The target is a RidA family protein from Halobacteria.

Target sequence: MRKTILGPDVGAGLDLFDGVEGVEQLPHSEAVAVDFPEYRRVFISGTAAIDADGSVVAPGEAVEQLRTILATIEEMLALVDGDMRDVVRMKLISEALSEEEYLGVCRVRESFLPEGHDPASTMIESDDVGLEGMRLEVDADAVVPNGEWELEHARRE

Starting minibinder sequence: SADAQYWIWLVRLMKRAVKAYENSGDPEDQRGVEVMRRHIDFANKHGNMYKFFAYMREHPDELEVIKKQIAKYLRQ

Predicted complex (target, then binder):
């Protein structure tokens, strides 16, 4: 069975902690994909709005940070031949959102999620996401089918 | 990226270690808290992981203090 580890590279500062047990190696993966006969499972770690230059994107701006995060998740899925249709669960962890911010977050999510493919979702409020100006992070689980989705909507009677 | 995830995780770990030792009467812990707070403040001011790690490389004596305090925290 094939398992693909995304983000196994030695980090920009990981060498500084050589000899410190529990810190001297990457403590988790950016994402993990597991190949099954008919599909691939993908587990995406909490993703924050950090750009390629190493900077927090749009500090304090939750809606713009979410846009960056979802674009990053989309890129990770593409590496394993998936896309946003394949996301089946999403968890958003944020500092408190104003009403305006909450609505903006919902609209950005809708813009990345194909019609009919809304994932299972949990939103969690947290005091501390990591750094000042980091307002949220998102994790996601995906299932990438070998073929096309056969989409069905069921209703409770 | 993995680098960004490691950076954020490390900053969170340092914050936890600060909280664990901020009221310690041990002078070594007091020094560890002071040094870790300085590096956390730097992270928040600059918001950049490469600058954060460069700052640590430029202060090897403080890095050793941080490593010692984190090792102590993880062993408790």
């Amino acid at each position: 069975m094939r398992k693909t580890i995304l983000g196994p590279d030695v980090g920009a500062g990981l060498d500084l902690f050589d000899g410190v047990e529990g810190v001297e190696q990457l403590p988790h993966s950016e994402a993990v994909a597991v190949d099954f006969p008919e599909y691939r499972r993908v587990f995406i770690s909490g993703t924050a709005a950090i750009d390629a230059d190493g900077s927090v994107v749009a500090p304090g701006e939750a809606v713009e940070q979410l846009r960056t995060i979802l674009a990053t998740i989309e890129e990770m899925l593409a590496l394993v031949d998936g896309d946003m249709r394949d996301v089946v669960r999403m968890k958003l962890i944020s500092e408190a959102l104003s009403e305006e911010e909450y609505l903006g977050v919902c609209r950005v999510r809708e813009s990345f999620l194909p019609e009919g493919h809304d994932p299972a979702s949990t939103m969690i409020e947290s005091d501390d996401v990591g750094l000042e100006g980091m307002r949220l992070e998102v994790d996601a689980d995906a299932v990438v089918p070998n073929g096309e989705w056969e989409l069905e909507h069921a209703r409770r009677e | 990226s993995a680098d960004a995830q490691y950076w954020i995780w490390l900053v969170r770990l340092m914050k936890r270690a600060v909280k664990a030792y901020e009221n310690s009467g041990d002078p070594e812990d007091q020094r560890g808290v002071e040094v870790m707070r300085r590096h956390i403040d730097f992270a928040n001011k600059h918001g950049n992981m490469y600058k954060f790690f460069a700052y640590m490389r430029e202060h090897p004596d403080e890095l050793e203090v941080i490593k010692k305090q984190i090792a102590k925290y993880l062993r408790q």

All structures and effects on binding described here were computed from a model of the interface, and none was measured.

## Mutant 1: M49→F

With M49→F in place, the binder was predicted to outperform the starting design. M49, in the binder's third helix, had packed against target G54 and shared a backbone hydrogen bond with it. Phenylalanine kept both interactions and also reached target A12 and I50. The broad ring probably filled this nonpolar space more completely than the flexible methionine. This mutant became the reference, the design on which further edits were made.

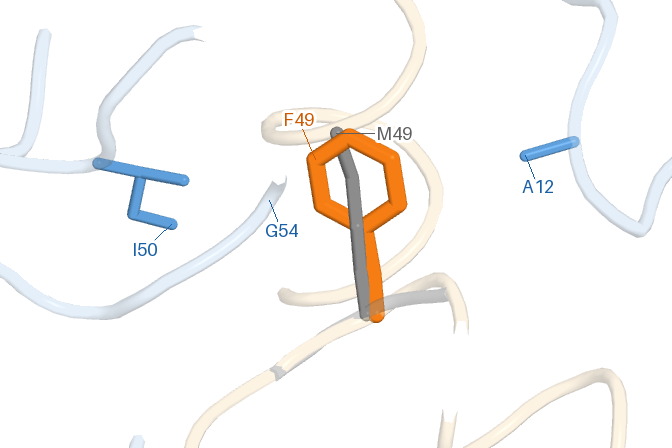
M49→F beside target A12, I50 and G54, with the old side chain in gray, the new one in orange and target residues in blue. Throughout, dashed lines are the polar contacts of just the one model drawn; the text follows the consensus of the predictions, so the two can differ.

## Mutant 2: W9→F/F49→M

The W9→F/F49→M substitutions were predicted to be neutral with respect to affinity. In the first helix, W9 had rested on target V23, P27 and H28, whereas the smaller phenylalanine only grazed G22 and V23. The return to methionine gave up target A12 and I50. Since M49 had been the less favorable residue on its own, F9 may have compensated, although its sparse contacts did not show how. The reference was retained.

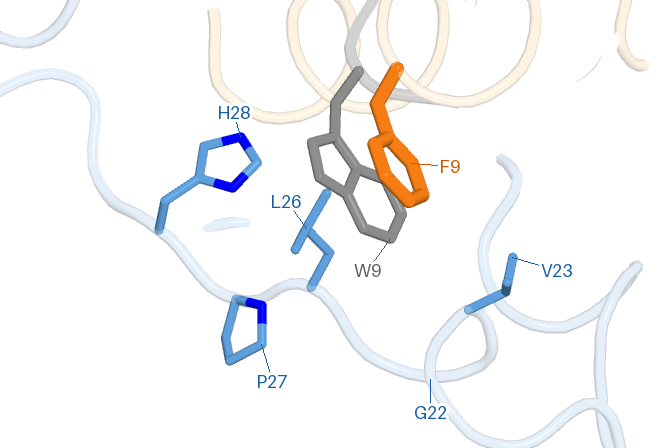
W9→F near target G22, V23, L26, P27 and H28.

## Mutant 3: I70→R

Given I70→R, the model expected diminished binding. I70, in the fourth helix, had lain at the fringe of target F17 and V23. Arginine packed against F17, but it brought a charge to a nonpolar patch without forming a salt bridge, and the binder's first residues lost hydrogen bonds to target E30 and V23. Either change could have outweighed the closer packing, and I70 stayed.

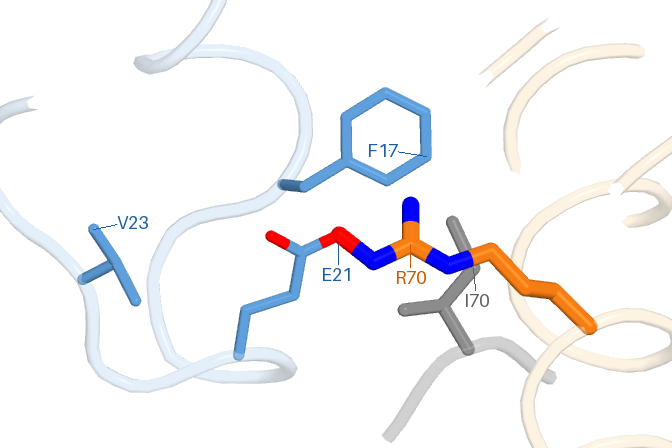
I70→R near target F17, E21 and V23.

## Mutant 4: G47→L

With G47→L in place, the binder outperformed the reference in the prediction. G47, in the loop between the second and third helices, had offered only a backbone hydrogen bond to target V56. Leucine preserved that bond and laid its side chain against V56 and P59, while neighboring binder N48 gained packing on target S55. Covering this nonpolar surface without disturbing the backbone pairing was the likely benefit. L47 was carried forward.

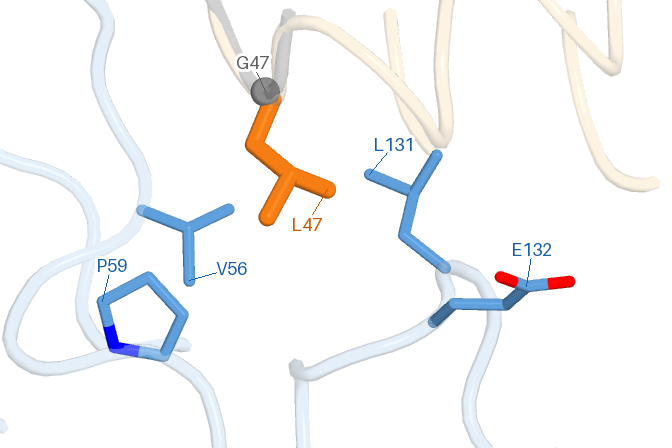
G47→L beside target V56, P59, L131 and E132.

## Mutant 5: Y6→F/Q30→R

The Y6→F/Q30→R substitutions enhanced the predicted affinity. Y6, in the first helix, had packed on target V10, L14 and L26 and hydrogen-bonded to the backbone of V23. Lacking the hydroxyl, phenylalanine lost that bond and lay among V10, L14, F17 and V23, nonpolar surroundings well suited to a plain ring. Binder A2 also exchanged a backbone hydrogen bond to target E30 for one to D9.

Position 30, in the binder's second helix, made no lasting target contact as either residue, though arginine might have complemented the acidic target from a distance. The two contributions could not be separated, and both edits entered the reference.

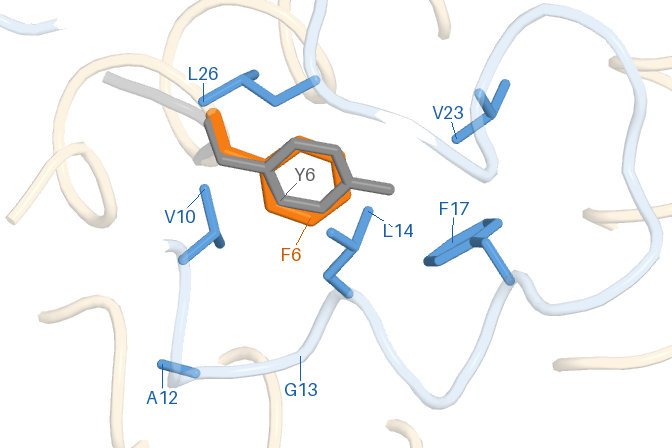
Y6→F among target V10, A12, G13, L14, F17, V23 and L26.

## Mutant 6: D3→F/K15→R

Given D3→F/K15→R, the model expected greatly diminished binding. D3, at the start of the first helix, had hydrogen-bonded to the backbone of target G11 and A12 and packed on V10 and A12. Phenylalanine, whose ring cannot accept such bonds, merely rested on G11. Further along the helix, R15 reproduced the lysine's salt bridge to target D128 and its hydrogen bond to the G130 backbone. The loss of the aspartate was therefore the more plausible cause, though it was not tested alone. Neither edit was kept.

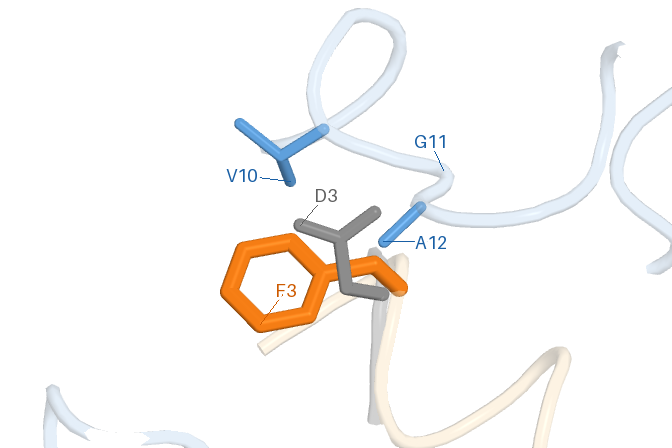
D3→F beside target V10, G11 and A12.

## Mutant 7: A2→K/L63→I

With A2→K/L63→I in place, the binder was predicted to underperform the reference. Near the amino terminus, K2 packed on target P8, V10 and L26 but lost the backbone pairing that alanine had made with D9. In the fourth helix, L63 had covered target L16 and F17, whereas isoleucine, which branches closer to the backbone, reached only L16. Binder F53 and K67 also lost interactions with L16. Either site could have accounted for the decline, and both edits were dropped.

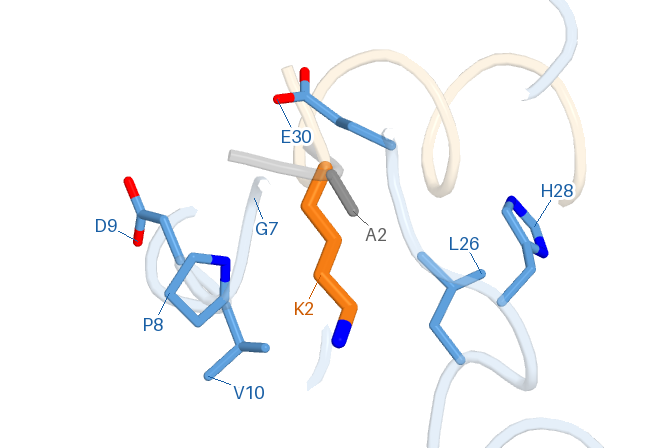
A2→K near target G7, P8, D9, V10, L26, H28 and E30.

## Mutant 8: A43→V

The A43→V substitution reduced the predicted affinity. Alanine and valine alike only brushed target L131 from the second helix, so the added bulk bought no packing. The local contacts did not explain the decline, although valine is generally less comfortable in a helix than alanine. A43 was retained.

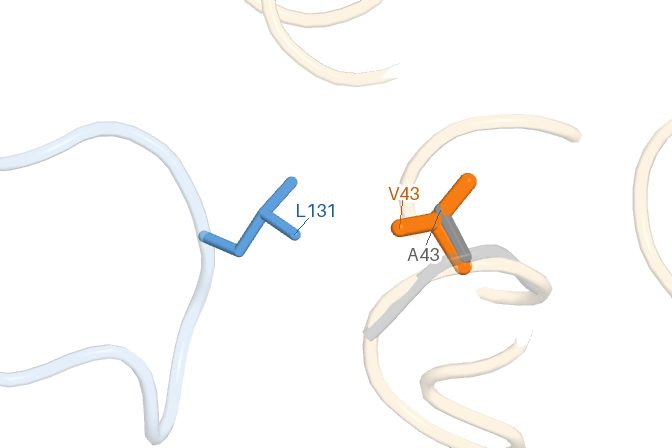
A43→V near target L131.

## Mutant 9: Q5→H/K67→L

Given Q5→H/K67→L, the model expected diminished binding. In the first helix, histidine kept the glutamine's packing on target H28 and added packing and a hydrogen bond at G46. In the fourth helix, leucine still covered target F17 and V20 but could not replace the lysine's hydrogen bond to the L16 backbone. That bond may have mattered more than the gains at position 5, although the paired edits left this open. The reference was unchanged.

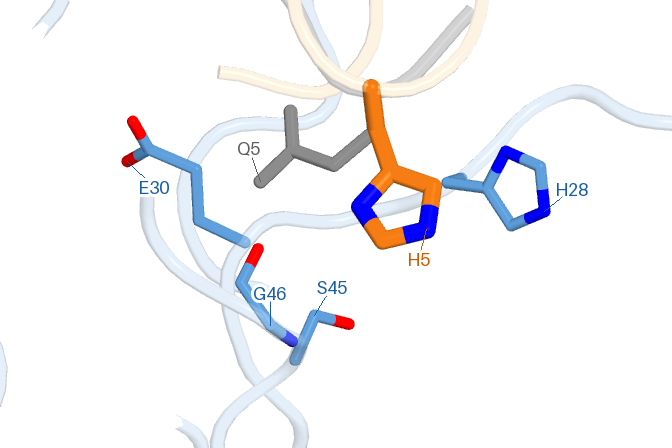
Q5→H near target H28, E30, S45 and G46.

## Mutant 10: R12→K/L74→K

With R12→K/L74→K in place, the binder was predicted to match the reference. R12, in the first helix, had hydrogen-bonded to the backbone of target V129, whereas lysine packed along D128, V129 and G130. Near the end of the fourth helix, K74 touched target G22 as leucine had. Binder A2 lost its bond to target D9 here too, suggesting that this loss need not be costly. The pair was tolerated but not adopted.

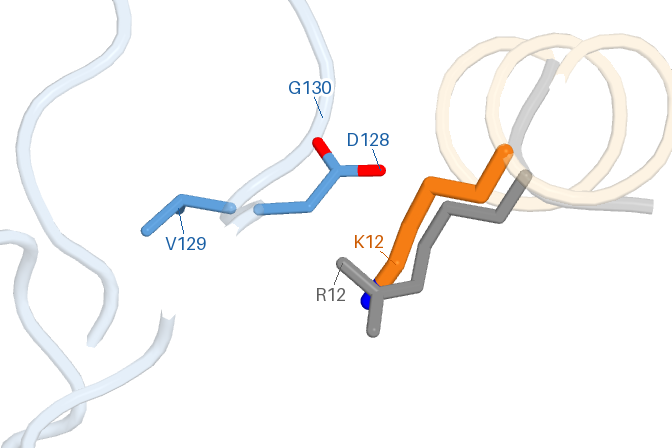
R12→K beside target D128, V129 and G130.

## Mutant 11: F49→Y/R57→L

The F49→Y/R57→L substitutions reduced the computed affinity. Tyrosine retained the interactions with target I50 and G54 but no longer reached A12, and its hydroxyl found no partner on the target. Later in the third helix, leucine kept the arginine's packing on target L16 but forfeited the salt bridge to D15. Each edit thus removed a potentially useful interaction, and neither was carried forward.

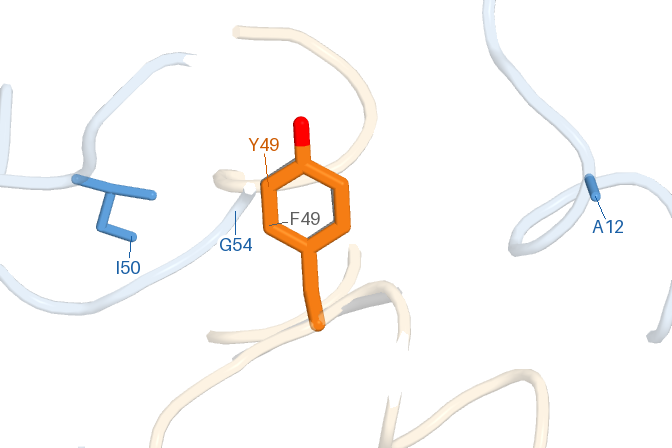
F49→Y beside target A12, I50 and G54.

## Mutant 12: K67→R

Given K67→R, the model expected essentially unaltered binding. Arginine preserved the lysine's packing on target F17 and V20 and its hydrogen bond to the L16 backbone, and it also bonded to the backbone of D18. A long side chain ending in a hydrogen-bond donor appeared to be sufficient, and the extra bond brought no evident benefit. K67 stayed.

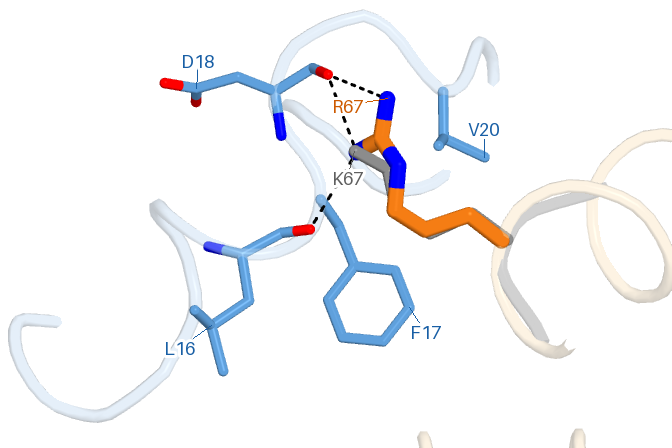
K67→R beside target L16, F17, D18 and V20.

## Mutant 13: A2→Y

With A2→Y in place, the binder underperformed the reference in the prediction. Tyrosine packed on target G7, P8 and L26 and hydrogen-bonded to the L26 backbone. However, the backbone pairing with target D9 disappeared, as did the contact of binder F6 with target V10. The lysine mutant had shown the same losses, so a large residue here may have displaced the binder's amino terminus. A2 was retained.

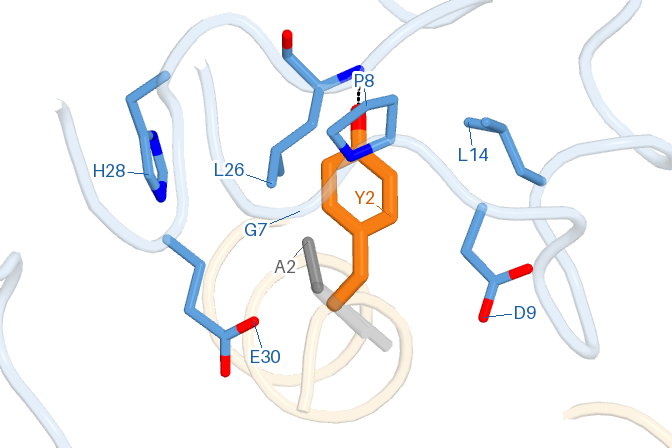
A2→Y near target G7, P8, D9, L14, L26, H28 and E30.

## Mutant 14: L47→Y

The L47→Y substitution reduced the predicted affinity. In the current reference, L47 packed on target L131 as well as V56 and P59. Tyrosine kept the interactions with V56 and P59 but traded L131 for E132 and G133, hydrogen-bonding to the E132 backbone. The flat ring seemed to fit this nonpolar site less well than the branched leucine, which was kept.

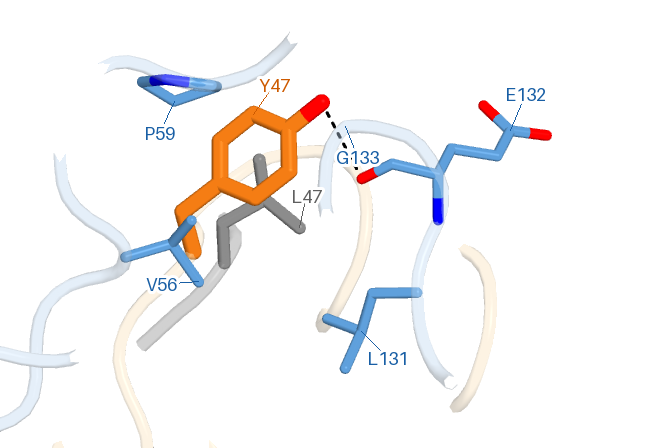
L47→Y beside target V56, P59, L131, E132 and G133.

## Mutant 15: L47→F

Given L47→F, the model expected greatly diminished binding. Like tyrosine, phenylalanine held on to target V56 and P59 and reached G133 while losing L131. It also lacked the hydroxyl that could bond to E132, which may explain why it fared worse still. Together, the variants pointed to side-chain shape as more important here than size. L47 remained.

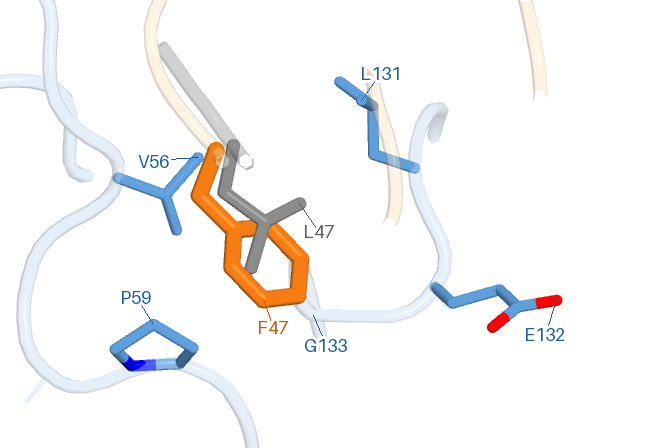
L47→F beside target V56, P59, L131, E132 and G133.

## Mutant 16: F53→L

With F53→L in place, the binder was predicted to fall far short of the reference. From the third helix, leucine touched the same target residues as phenylalanine: A12, G13 and L16. However, binder F49 lost target A12, and binder F6 lost target F17. The ring may have covered the flat alanine–glycine surface more fully while supporting the binder's other aromatic residues. The edit was discarded.

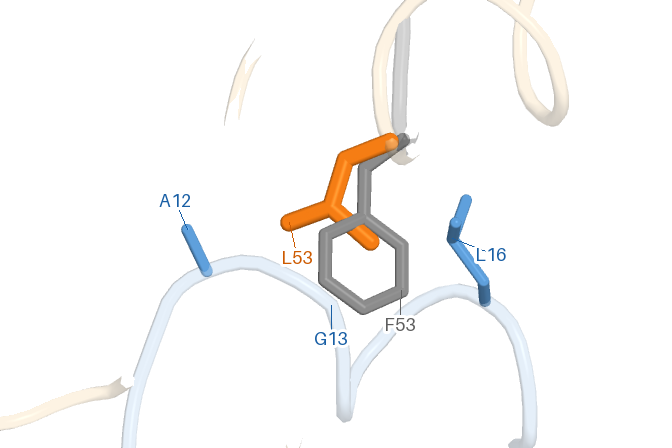
F53→L beside target A12, G13 and L16.

## Mutant 17: L10→D

The L10→D substitution sharply reduced the predicted affinity. L10, in the first helix, had packed on target F17. Aspartate touched L16 instead, and binder L63 also lost F17. A carboxylate in this hydrophobic cluster would have had to shed water without gaining a partner, close to the acidic target residues D15 and D18. L10 was kept.

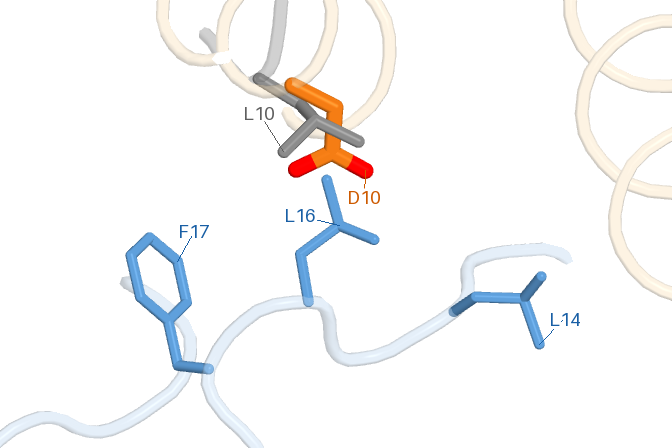
L10→D near target L14, L16 and F17.

## Mutant 18: L13→N

Given L13→N, the model expected binding to be about the same. L13, one helical turn beyond L10, had only skimmed target V23, and asparagine made no persistent target contact. This position probably lay far enough toward the rim to accept a polar residue. The reference was left as it was.

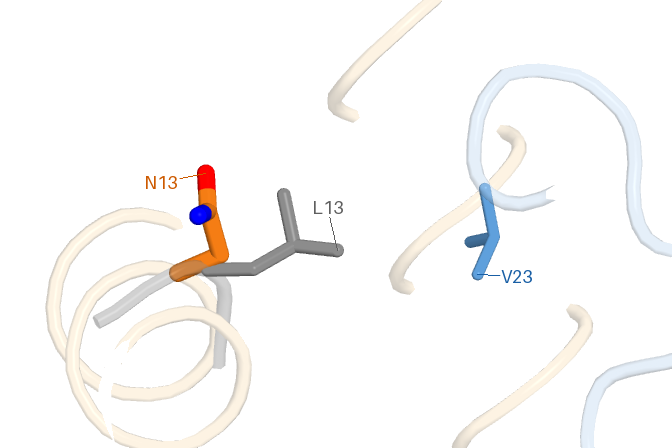
L13→N near target V23.

## The final design

The best design overall was mutant 5, which carried Y6→F/Q30→R/G47→L/M49→F. It was predicted to bind far better than the starting design, with a confidently modelled interface.

Final sequence: SADAQFWIWLVRLMKRAVKAYENSGDPEDRRGVEVMRRHIDFANKHLNFYKFFAYMREHPDELEVIKKQIAKYLRQ

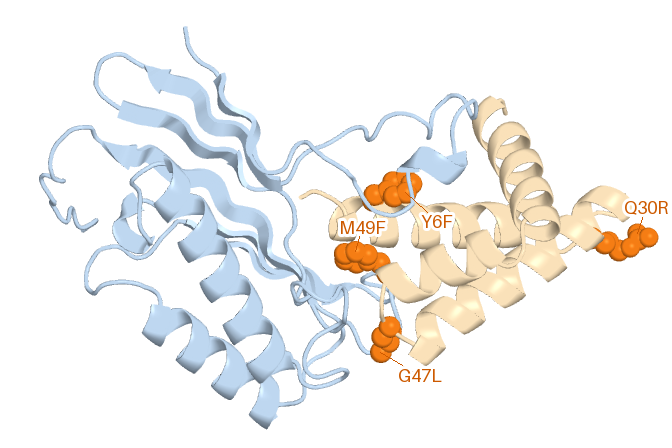
The final complex, with the target in pale blue, the binder in pale orange and the side chains that differ from the start as orange spheres.

The predictions favored close nonpolar coverage of the target's stretch from V10 to F17, supplied by binder F6, L10, F53, M56 and L63, with an aromatic ring preferred at 53. Around target I50, G54, V56 and L131, they favored phenylalanine at binder position 49 and leucine at 47, each combining side-chain packing with a backbone hydrogen bond. Binder W7, I8 and V11 also packed in this region but were never varied.

The favored designs surrounded this packing with polar contacts: an aspartate at binder position 3 for the backbone of target G11 and A12, basic residues at 15 and 57 for target D128 and D15, and lysine or arginine at 67 for the L16 backbone. The evidence for these came largely from paired edits and was less certain. Binder positions 9, 12, 13 and 74 appeared more permissive.

The predictions argued against charge at binder positions 10 and 70 near target F17, aromatic rings at 47, bulk at 2, valine at 43 and leucine at 53. They favored side chains that fitted the nonpolar surfaces in shape over those that simply touched more of the target.